The binder covers a patch of β-strands and adjoining loops on a conserved domain protein from Parvimonas, a surface where hydrophobic side chains lie among charged ones. It is a nanobody, and residues are numbered sequentially along each chain, not by an antibody scheme. The structures and all effects on binding come from computer prediction, not measurement.

Target sequence: MKDYLFIYKNEEKIEYGKVINSKLNSYFVKVFSDFEIGDIYRVRVVKKVDSLQCFFVELKNGKNGFLDFKDTIGEVKVGDVIFVEIYKINAGEKAPNVSMNFSVSSMFSVISYKNREDILISKN

Starting nanobody: QVQLVESGGGLVQAGGSLRLSCAASGFTIGDDDTHWYRQAPGKEREWVAAIDDSGSSTHYADSVKGRFTISRDNAKNTVYLQMNSLKPEDTAVYYCNVFRFLGYRYGIFYWGQGTQVTVSA

Backbone model:
Amino acid sequence: MKDYLFIYKNEEKIEYGKVINSKLNSYFVKVFSDFEIGDIYRVRVVKKVDSLQCFFVELKNGKNGFLDFKDTIGEVKVGDVIFVEIYKINAGEKAPNVSMNFSVSSMFSVISYKNREDILISKN
Amino acid sequence: QVQLVESGGGLVQAGGSLRLSCAASGFTIGDDDTHWYRQAPGKEREWVAAIDDSGSSTHYADSVKGRFTISRDNAKNTVYLQMNSLKPEDTAVYYCNVFRFLGYRYGIFYWGQGTQVTVSA
Repeated sequence: MKDYLFIYKNEEKIEYGKVINSKLNSYFVKVFSDFEIGDIYRVRVVKKVDSLQCFFVELKNGKNGFLDFKDTIGEVKVGDVIFVEIYKINAGEKAPNVSMNFSVSSMFSVISYKNREDILISKN
Repeated sequence: QVQLVESGGGLVQAGGSLRLSCAASGFTIGDDDTHWYRQAPGKEREWVAAIDDSGSSTHYADSVKGRFTISRDNAKNTVYLQMNSLKPEDTAVYYCNVFRFLGYRYGIFYWGQGTQVTVSA
């Protein structure tokens, strides 16, 4: 299959797109200053908490995200790299809620963590 | 004041072994999950291994499975990474990372300064 989504993020921007039939079909870039609801990140799972039925994931800038078991897709374990959408910012010290089940509209705010090869693809 | 200090790095010949230590001060490392990462020059930081707060659950990157073992000694407030059958590709700065779970959807990351591991052919 030649169709896939790609996501690239660095500290200044998010780029994402869709490749259909080996050609760039869509491309979006968003320049960031903070977390926003609807943002999608490539994250690492850092802890499983069975008593809370959740995982914690590493977000940027020393922050973490809360991933409820109900918001996962497939098998998830500590050390995995997954894509999550922020769907709620919580008050105080609580981690934002994130989900692996993100909407199509949220794809336009997507972040990609890819090497230089993603840049070459985006030219198309 | 919370600190993580990695030690035990150095120069070793291929096929050799090293044991890295991550010593914590200002908190109890055994109450939290600990991760090892590494970063080679010009490359992105790579996740290596993790051990949970109880020590009963360990996880490894495919590139190190069977060669590296993460463990801990709560009496010494220290987590270890035993690295066996070292390869030149293992050359990197190794970082200790602790995720402190503080309850109710809250946690904090702490990072060490890193220790250099160099594996010569």

At the outset, the binder's CDR3 lies across target Val46, Lys47, Phe56 and Asn64 and reaches the loop around Glu93. Binder Asp33 and Asp53 form salt bridges with target Lys47, His35 hydrogen-bonds to the backbone of target Val46, and framework residues Tyr37 and Trp47 rest against target Arg44. Each round edits the best design so far, called the reference, and is compared with it.

## Round 1: Phe101Thr

Binder Phe101, in CDR3, lies against target Lys47, Val49, Leu52 and Phe56. For Phe101Thr, the computed result is tighter binding. The threonine keeps Lys47 and Phe56 but gives up Val49 and Leu52, and binder Tyr104 now meets Leu52. The smaller side chain may let the loop settle differently. This variant becomes the reference.

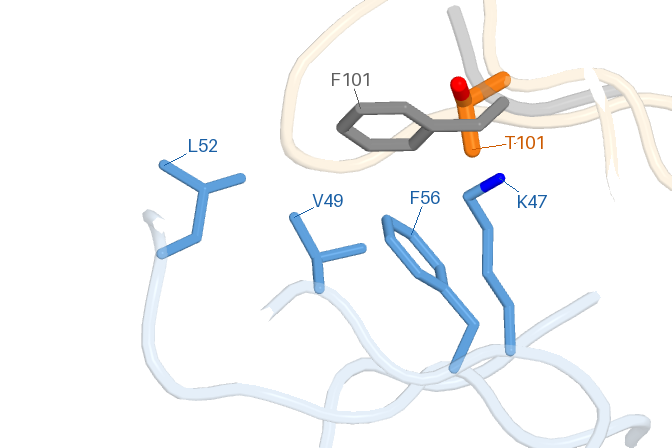
Phe101Thr beside target Lys47, Val49, Leu52 and Phe56, with the old side chain gray, the new one orange and target residues blue. Each close-up shows one of several predicted models, with close polar atoms joined by dashes; only those that persist from model to model count as bonds in the text.

## Round 2: Phe99Leu and Tyr104Ile

Binder Phe99, also in CDR3, sits among target Val46, Lys47, Phe56 and Asn64, while Tyr104 touches Leu52. If Phe99Leu and Tyr104Ile are introduced, predicted binding is severely impaired. No reliable docking emerges, so there are no new contacts to read. Both edits remove an aromatic ring, and either could be responsible.

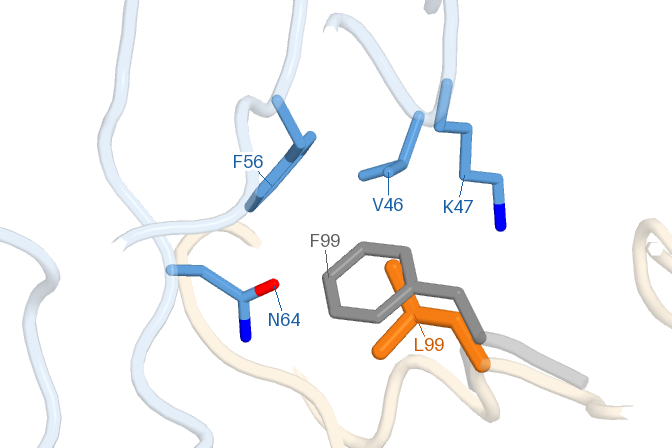
Phe99Leu with target Val46, Lys47, Phe56 and Asn64.

## Round 3: Phe99Leu and Tyr106Lys

Phe99Leu returns, now with Tyr106Lys, which replaces a CDR3 ring resting on target Glu93. For this variant, the modelled interface binds far worse. The nanobody has no dependable placement, even though lysine could in principle pair with Glu93. Suspicion falls on the edit shared with round 2, although leucine is never tested alone there.

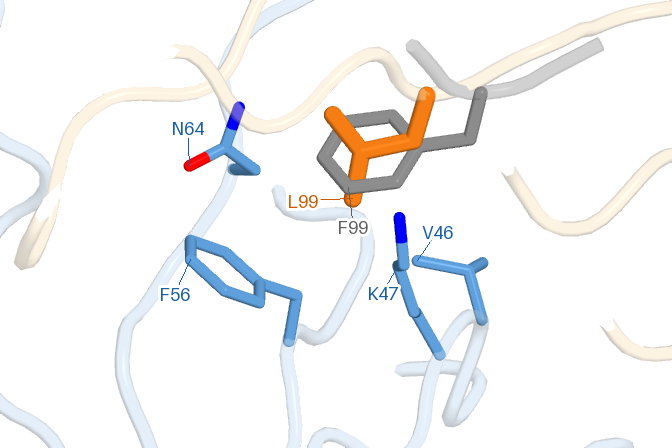
Phe99Leu among target Val46, Lys47, Phe56 and Asn64.

## Round 4: Asp32Tyr and Thr101Phe

Binder Asp32, in CDR1, only grazes target Lys47, and Thr101 contacts Lys47 and Phe56. What Asp32Tyr and Thr101Phe do to predicted binding is weaken it sharply. The complex becomes uncertain. Since the starting design docks with Phe101, the tyrosine is the likelier cause, perhaps by reshaping CDR1 or removing negative charge near Lys47.

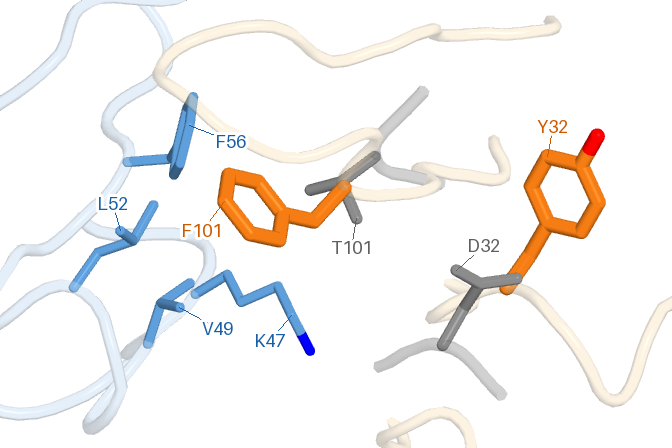
Thr101Phe and Asp32Tyr with target Lys47, Val49, Leu52 and Phe56.

## Round 5: Asp33Met and Phe99Thr

Asp33Met replaces the CDR1 residue salt-bridged to target Lys47, and Phe99Thr replaces the ring between Val46 and Phe56. The calculation gives much weaker binding, with no trustworthy arrangement of the chains. An ion pair and a broad hydrophobic contact are removed together, so their shares cannot be separated.

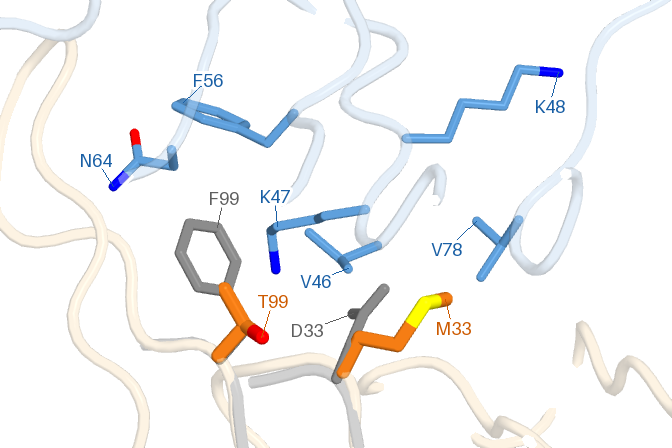
Phe99Thr and Asp33Met, laid onto the earlier design's pose, near target Val46, Lys47, Phe56 and Asn64.

## Round 6: Tyr104Glu and Tyr106Ile

In CDR3, Tyr104 leans on target Leu52 and Tyr106 on Glu93. With Tyr104Glu and Tyr106Ile introduced, binding is expected to improve. Glu104 merely brushes target Lys94, whereas Ile106 lies against both Glu93 and Lys94. The isoleucine may suit the aliphatic stems of those charged residues, but neither edit is isolated. Both pass into the reference.

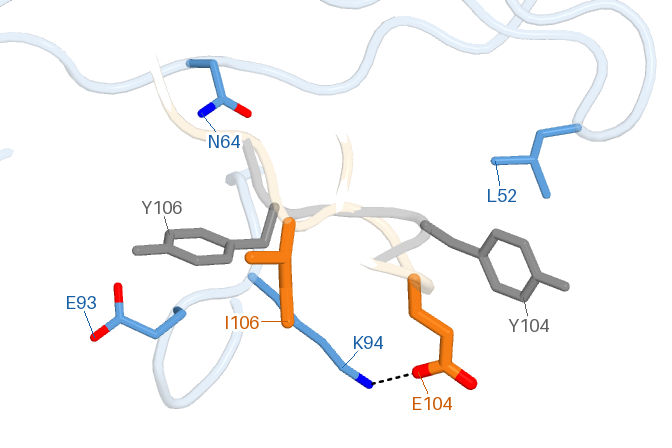
Tyr106Ile and Tyr104Glu with target Leu52, Asn64, Glu93 and Lys94.

## Round 7: Phe99Lys

Phe99Lys alone changes the ring that contacts target Val46, Lys47, Phe56 and Asn64. This variant's interface is predicted to bind far worse, and its position is no longer well defined. Lysine would put a flexible, positive side chain into a largely hydrophobic site beside Lys47, which probably costs both packing and electrostatic fit.

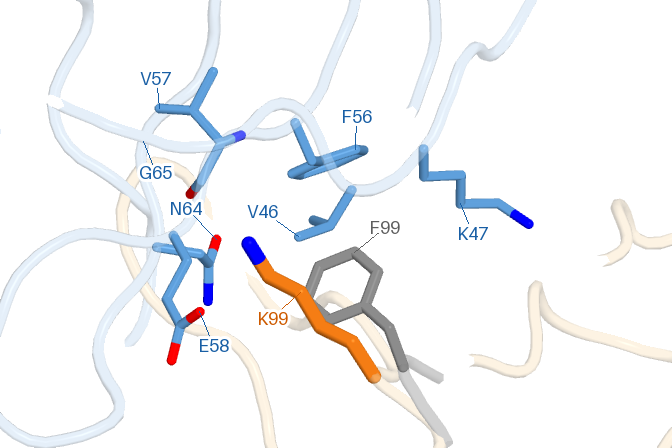
Phe99Lys, laid onto the earlier design's pose, amid target Val46, Lys47, Phe56, Glu58 and Asn64.

## Round 8: Arg105Thr and Gly107Ala

Binder Arg105 rests on target Phe66, hydrogen-bonds to Asn97 and makes a backbone-to-backbone bond with Ala95. The backbone of Gly107 bonds to target Asn64. Together, Arg105Thr and Gly107Ala greatly weaken modelled binding, leaving no credible complex. Threonine may be too short to cover Phe66, or alanine may disturb a loop shape that needs glycine.

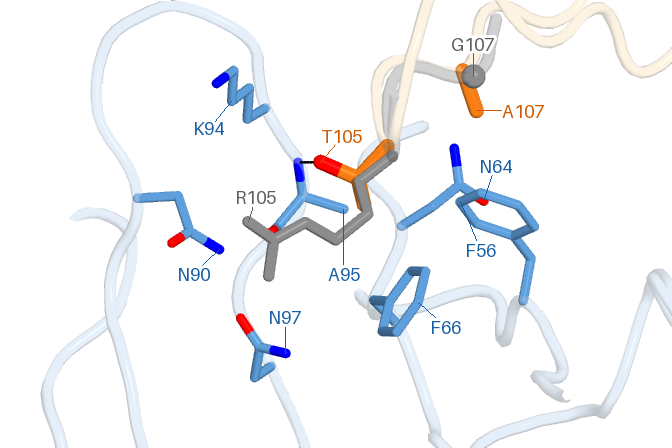
Arg105Thr and Gly107Ala with target Asn64, Phe66, Ala95 and Asn97.

## Round 9: Phe99Glu and Phe109Leu

Phe99 and Phe109, both in CDR3, share target Val46 and Asn64, and Phe109 also reaches Glu58 and Gly62. Computed binding for Phe99Glu with Phe109Leu is much weaker, and the docking is unresolved. Burying a carboxylate is probably costly even beside Lys47, though the loss of the second ring may contribute.

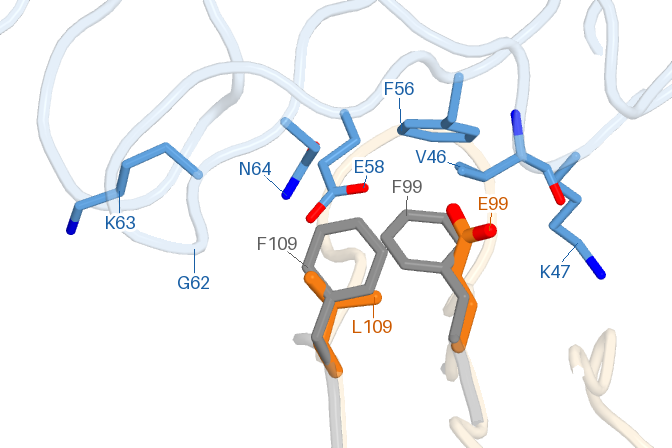
Phe109Leu and Phe99Glu, laid onto the earlier design's pose, near target Val46, Lys47, Phe56, Glu58 and Asn64.

## Round 10: Phe99Tyr

Phe99Tyr adds a hydroxyl to the ring set against target Val46, Lys47, Phe56 and Asn64. If it is introduced, the predicted verdict is impaired binding, so the reference stands. The tyrosine retains all those neighbours and even hydrogen-bonds to Asn64. The ring apparently preserves the pose, but the new bond may not repay the cost of accommodating and desolvating the hydroxyl.

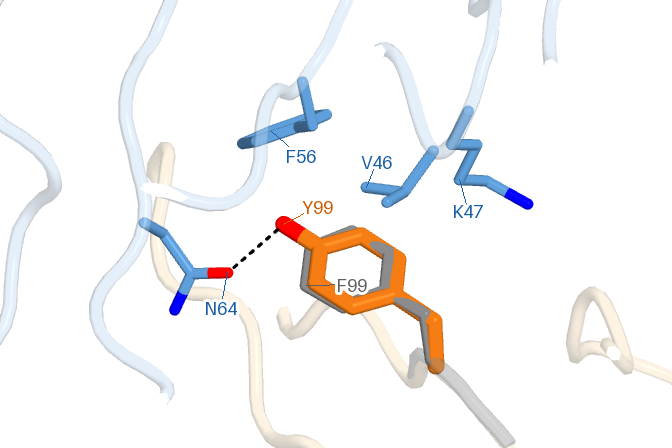
Phe99Tyr against target Val46, Lys47, Phe56 and Asn64.

## Round 11: His59Trp and Thr101Trp

Binder His59, in CDR2, touches target Val78, and Thr101 touches Lys47 and Phe56. For the variant with His59Trp and Thr101Trp, the modelled interface binds about the same. Trp59 stays on Val78, Trp101 extends to Val49 and Leu52, and binder Asp53 regains a salt bridge with Lys47. The added contacts bring no clear benefit, unless the edits offset each other, and neither is kept.

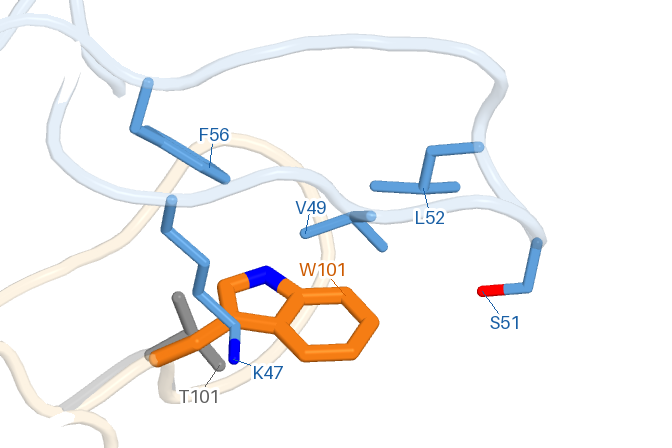
Thr101Trp with target Lys47, Val49, Leu52 and Phe56.

## Round 12: Ala50Leu and Thr101Ile

Binder Ala50, in CDR2, sits just within reach of target Val78, while Thr101 meets Lys47 and Phe56. The predicted effect of Ala50Leu and Thr101Ile is to weaken binding drastically, with no settled binding mode. Position 101 has accepted both small and large residues, so crowding by Leu50 seems the likelier explanation, but isoleucine is not cleared.

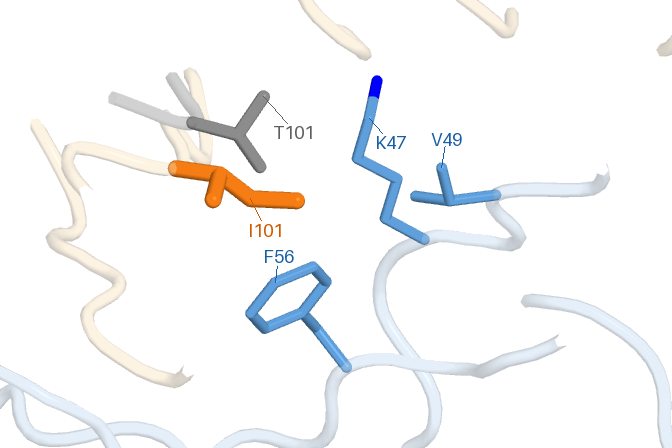
Thr101Ile, laid onto the earlier design's pose, beside target Lys47, Val49 and Phe56.

## Round 13: Arg105Glu and Phe109Gly

Arg105 contacts target Phe66, Ala95 and Asn97, and Phe109 spans Val46, Glu58, Gly62 and Asn64. For Arg105Glu with Phe109Gly, the calculation returns far weaker binding. Glu105 keeps Phe66 and the Ala95 backbone bond, loses Asn97 and picks up Lys94, while Gly109 makes no lasting contact. The missing ring is the more obvious loss, though the charge reversal may also matter.

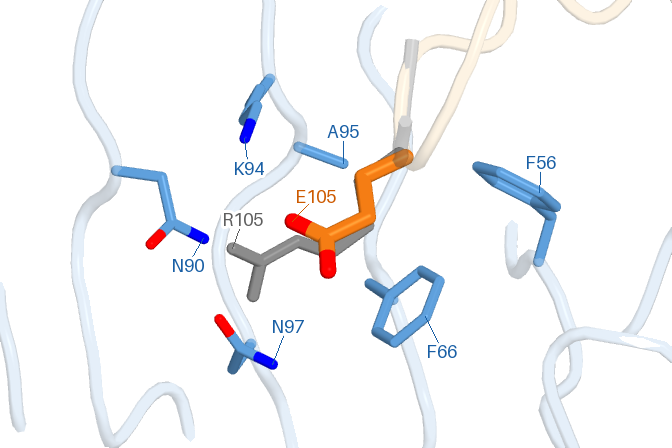
Arg105Glu with target Phe66, Lys94, Ala95 and Asn97.

## Round 14: Thr101Leu and Arg105Met

Thr101 adjoins target Lys47 and Phe56, and Arg105 lies over Phe66 while bonding to Ala95 and Asn97. Introducing Thr101Leu and Arg105Met improves predicted binding. Leu101 keeps the same neighbours, and the binder's Asp53 bridge to Lys47 reappears. Met105 holds Phe66 and the Ala95 backbone bond, exchanging Asn97 for contact with Lys94.

Both sites plausibly welcome a nonpolar chain, so the credit stays with the pair, which enters the reference. Met105 has the same partners as Glu105 did, which strengthens the suspicion of Phe109Gly in round 13.

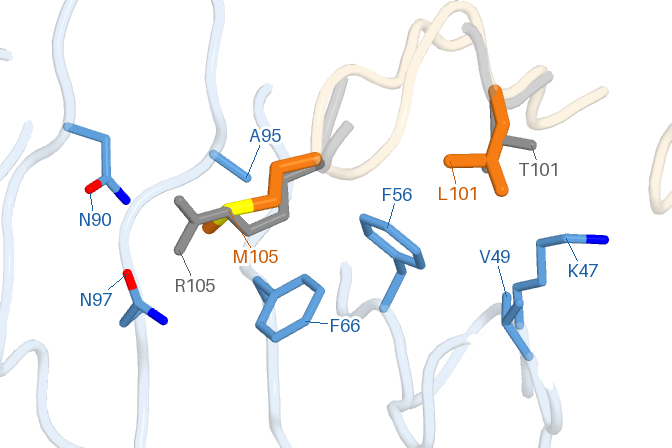
Arg105Met and Thr101Leu with target Lys47, Phe56, Phe66, Ala95 and Asn97.

## Round 15: Ile29Phe and Glu104Tyr

Binder Ile29, in CDR1, has no persistent contact with the target, and Glu104 by now lies against target Leu52. With Ile29Phe and Glu104Tyr, the interface is predicted to bind better. Phe29 also stays clear of the target, Tyr104 rests on Leu52, and the Asp53 bridge disappears. A ring may suit leucine better than a carboxylate does, or Phe29 may steady CDR1, but the contacts do not decide it. Both edits are carried forward.

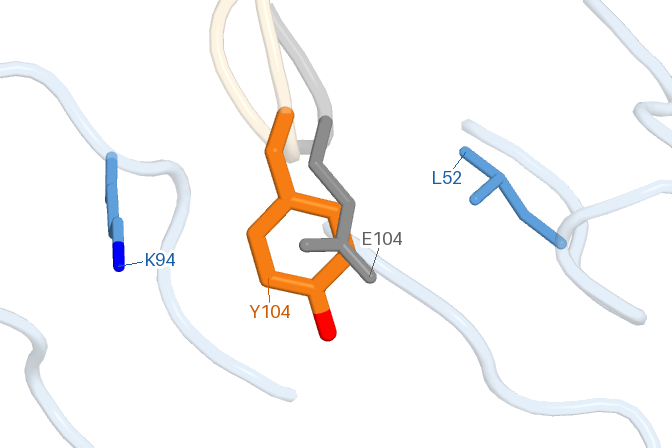
Glu104Tyr near target Leu52 and Lys94.

## Round 16: Phe99Gly

Phe99Gly removes the side chain lying among target Val46, Lys47, Phe56 and Asn64. What this does to computed binding is weaken it greatly, and the nanobody finds no convincing seat. Glycine presumably leaves the site empty and loosens CDR3. The reference is unchanged.

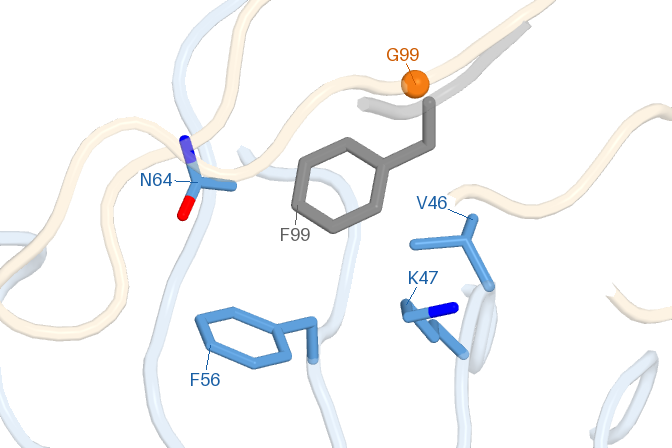
Phe99Gly, laid onto the earlier design's pose, with target Val46, Lys47, Phe56 and Asn64.

## The resulting design

The best design overall comes from round 15. It differs from the start by Ile29Phe, Phe101Leu, Arg105Met and Tyr106Ile, with position 104 back at tyrosine. Its modelled interface is confident, and it is predicted to bind far better than the starting nanobody.

Final nanobody: QVQLVESGGGLVQAGGSLRLSCAASGFTFGDDDTHWYRQAPGKEREWVAAIDDSGSSTHYADSVKGRFTISRDNAKNTVYLQMNSLKPEDTAVYYCNVFRLLGYMIGIFYWGQGTQVTVSA

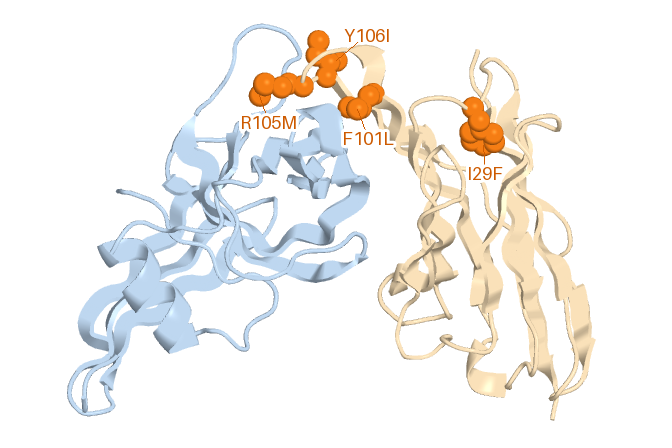
The whole final complex, with the target pale blue, the binder pale orange and side chains that differ from the start as orange spheres.

## What this target wants

Above all, the predictions favor phenylalanine at binder position 99, against target Val46, Lys47, Phe56 and Asn64. Tyrosine keeps the pose but fares worse, and every variant with a nonaromatic residue there loses a reliable pose. Phe109 beside it and the backbone bond from Gly107 to target Asn64 also look worth preserving, although both were changed only alongside other edits.

Around that core, the favored design has nonpolar chains: Leu101 on target Lys47 and Phe56, Met105 on Phe66 and Lys94, and Ile106 on Glu93 and Lys94. Position 101 need not be large, and position 104 accepts tyrosine or glutamate. Target Lys47 is met by acidic CDR1 residues, Asp31 and Asp33 in the final model, while the Asp53 bridge seems dispensable. Binder His35 keeps its bond to the Val46 backbone, Tyr37 and Trp47 cover target Arg44, and His59 covers Val78.

The predictions argue against charge or lost bulk at position 99 and, more tentatively, against bulky replacements for binder Asp32 or Ala50. An extra hydrogen bond or a wider contact patch does not by itself mean better predicted binding here.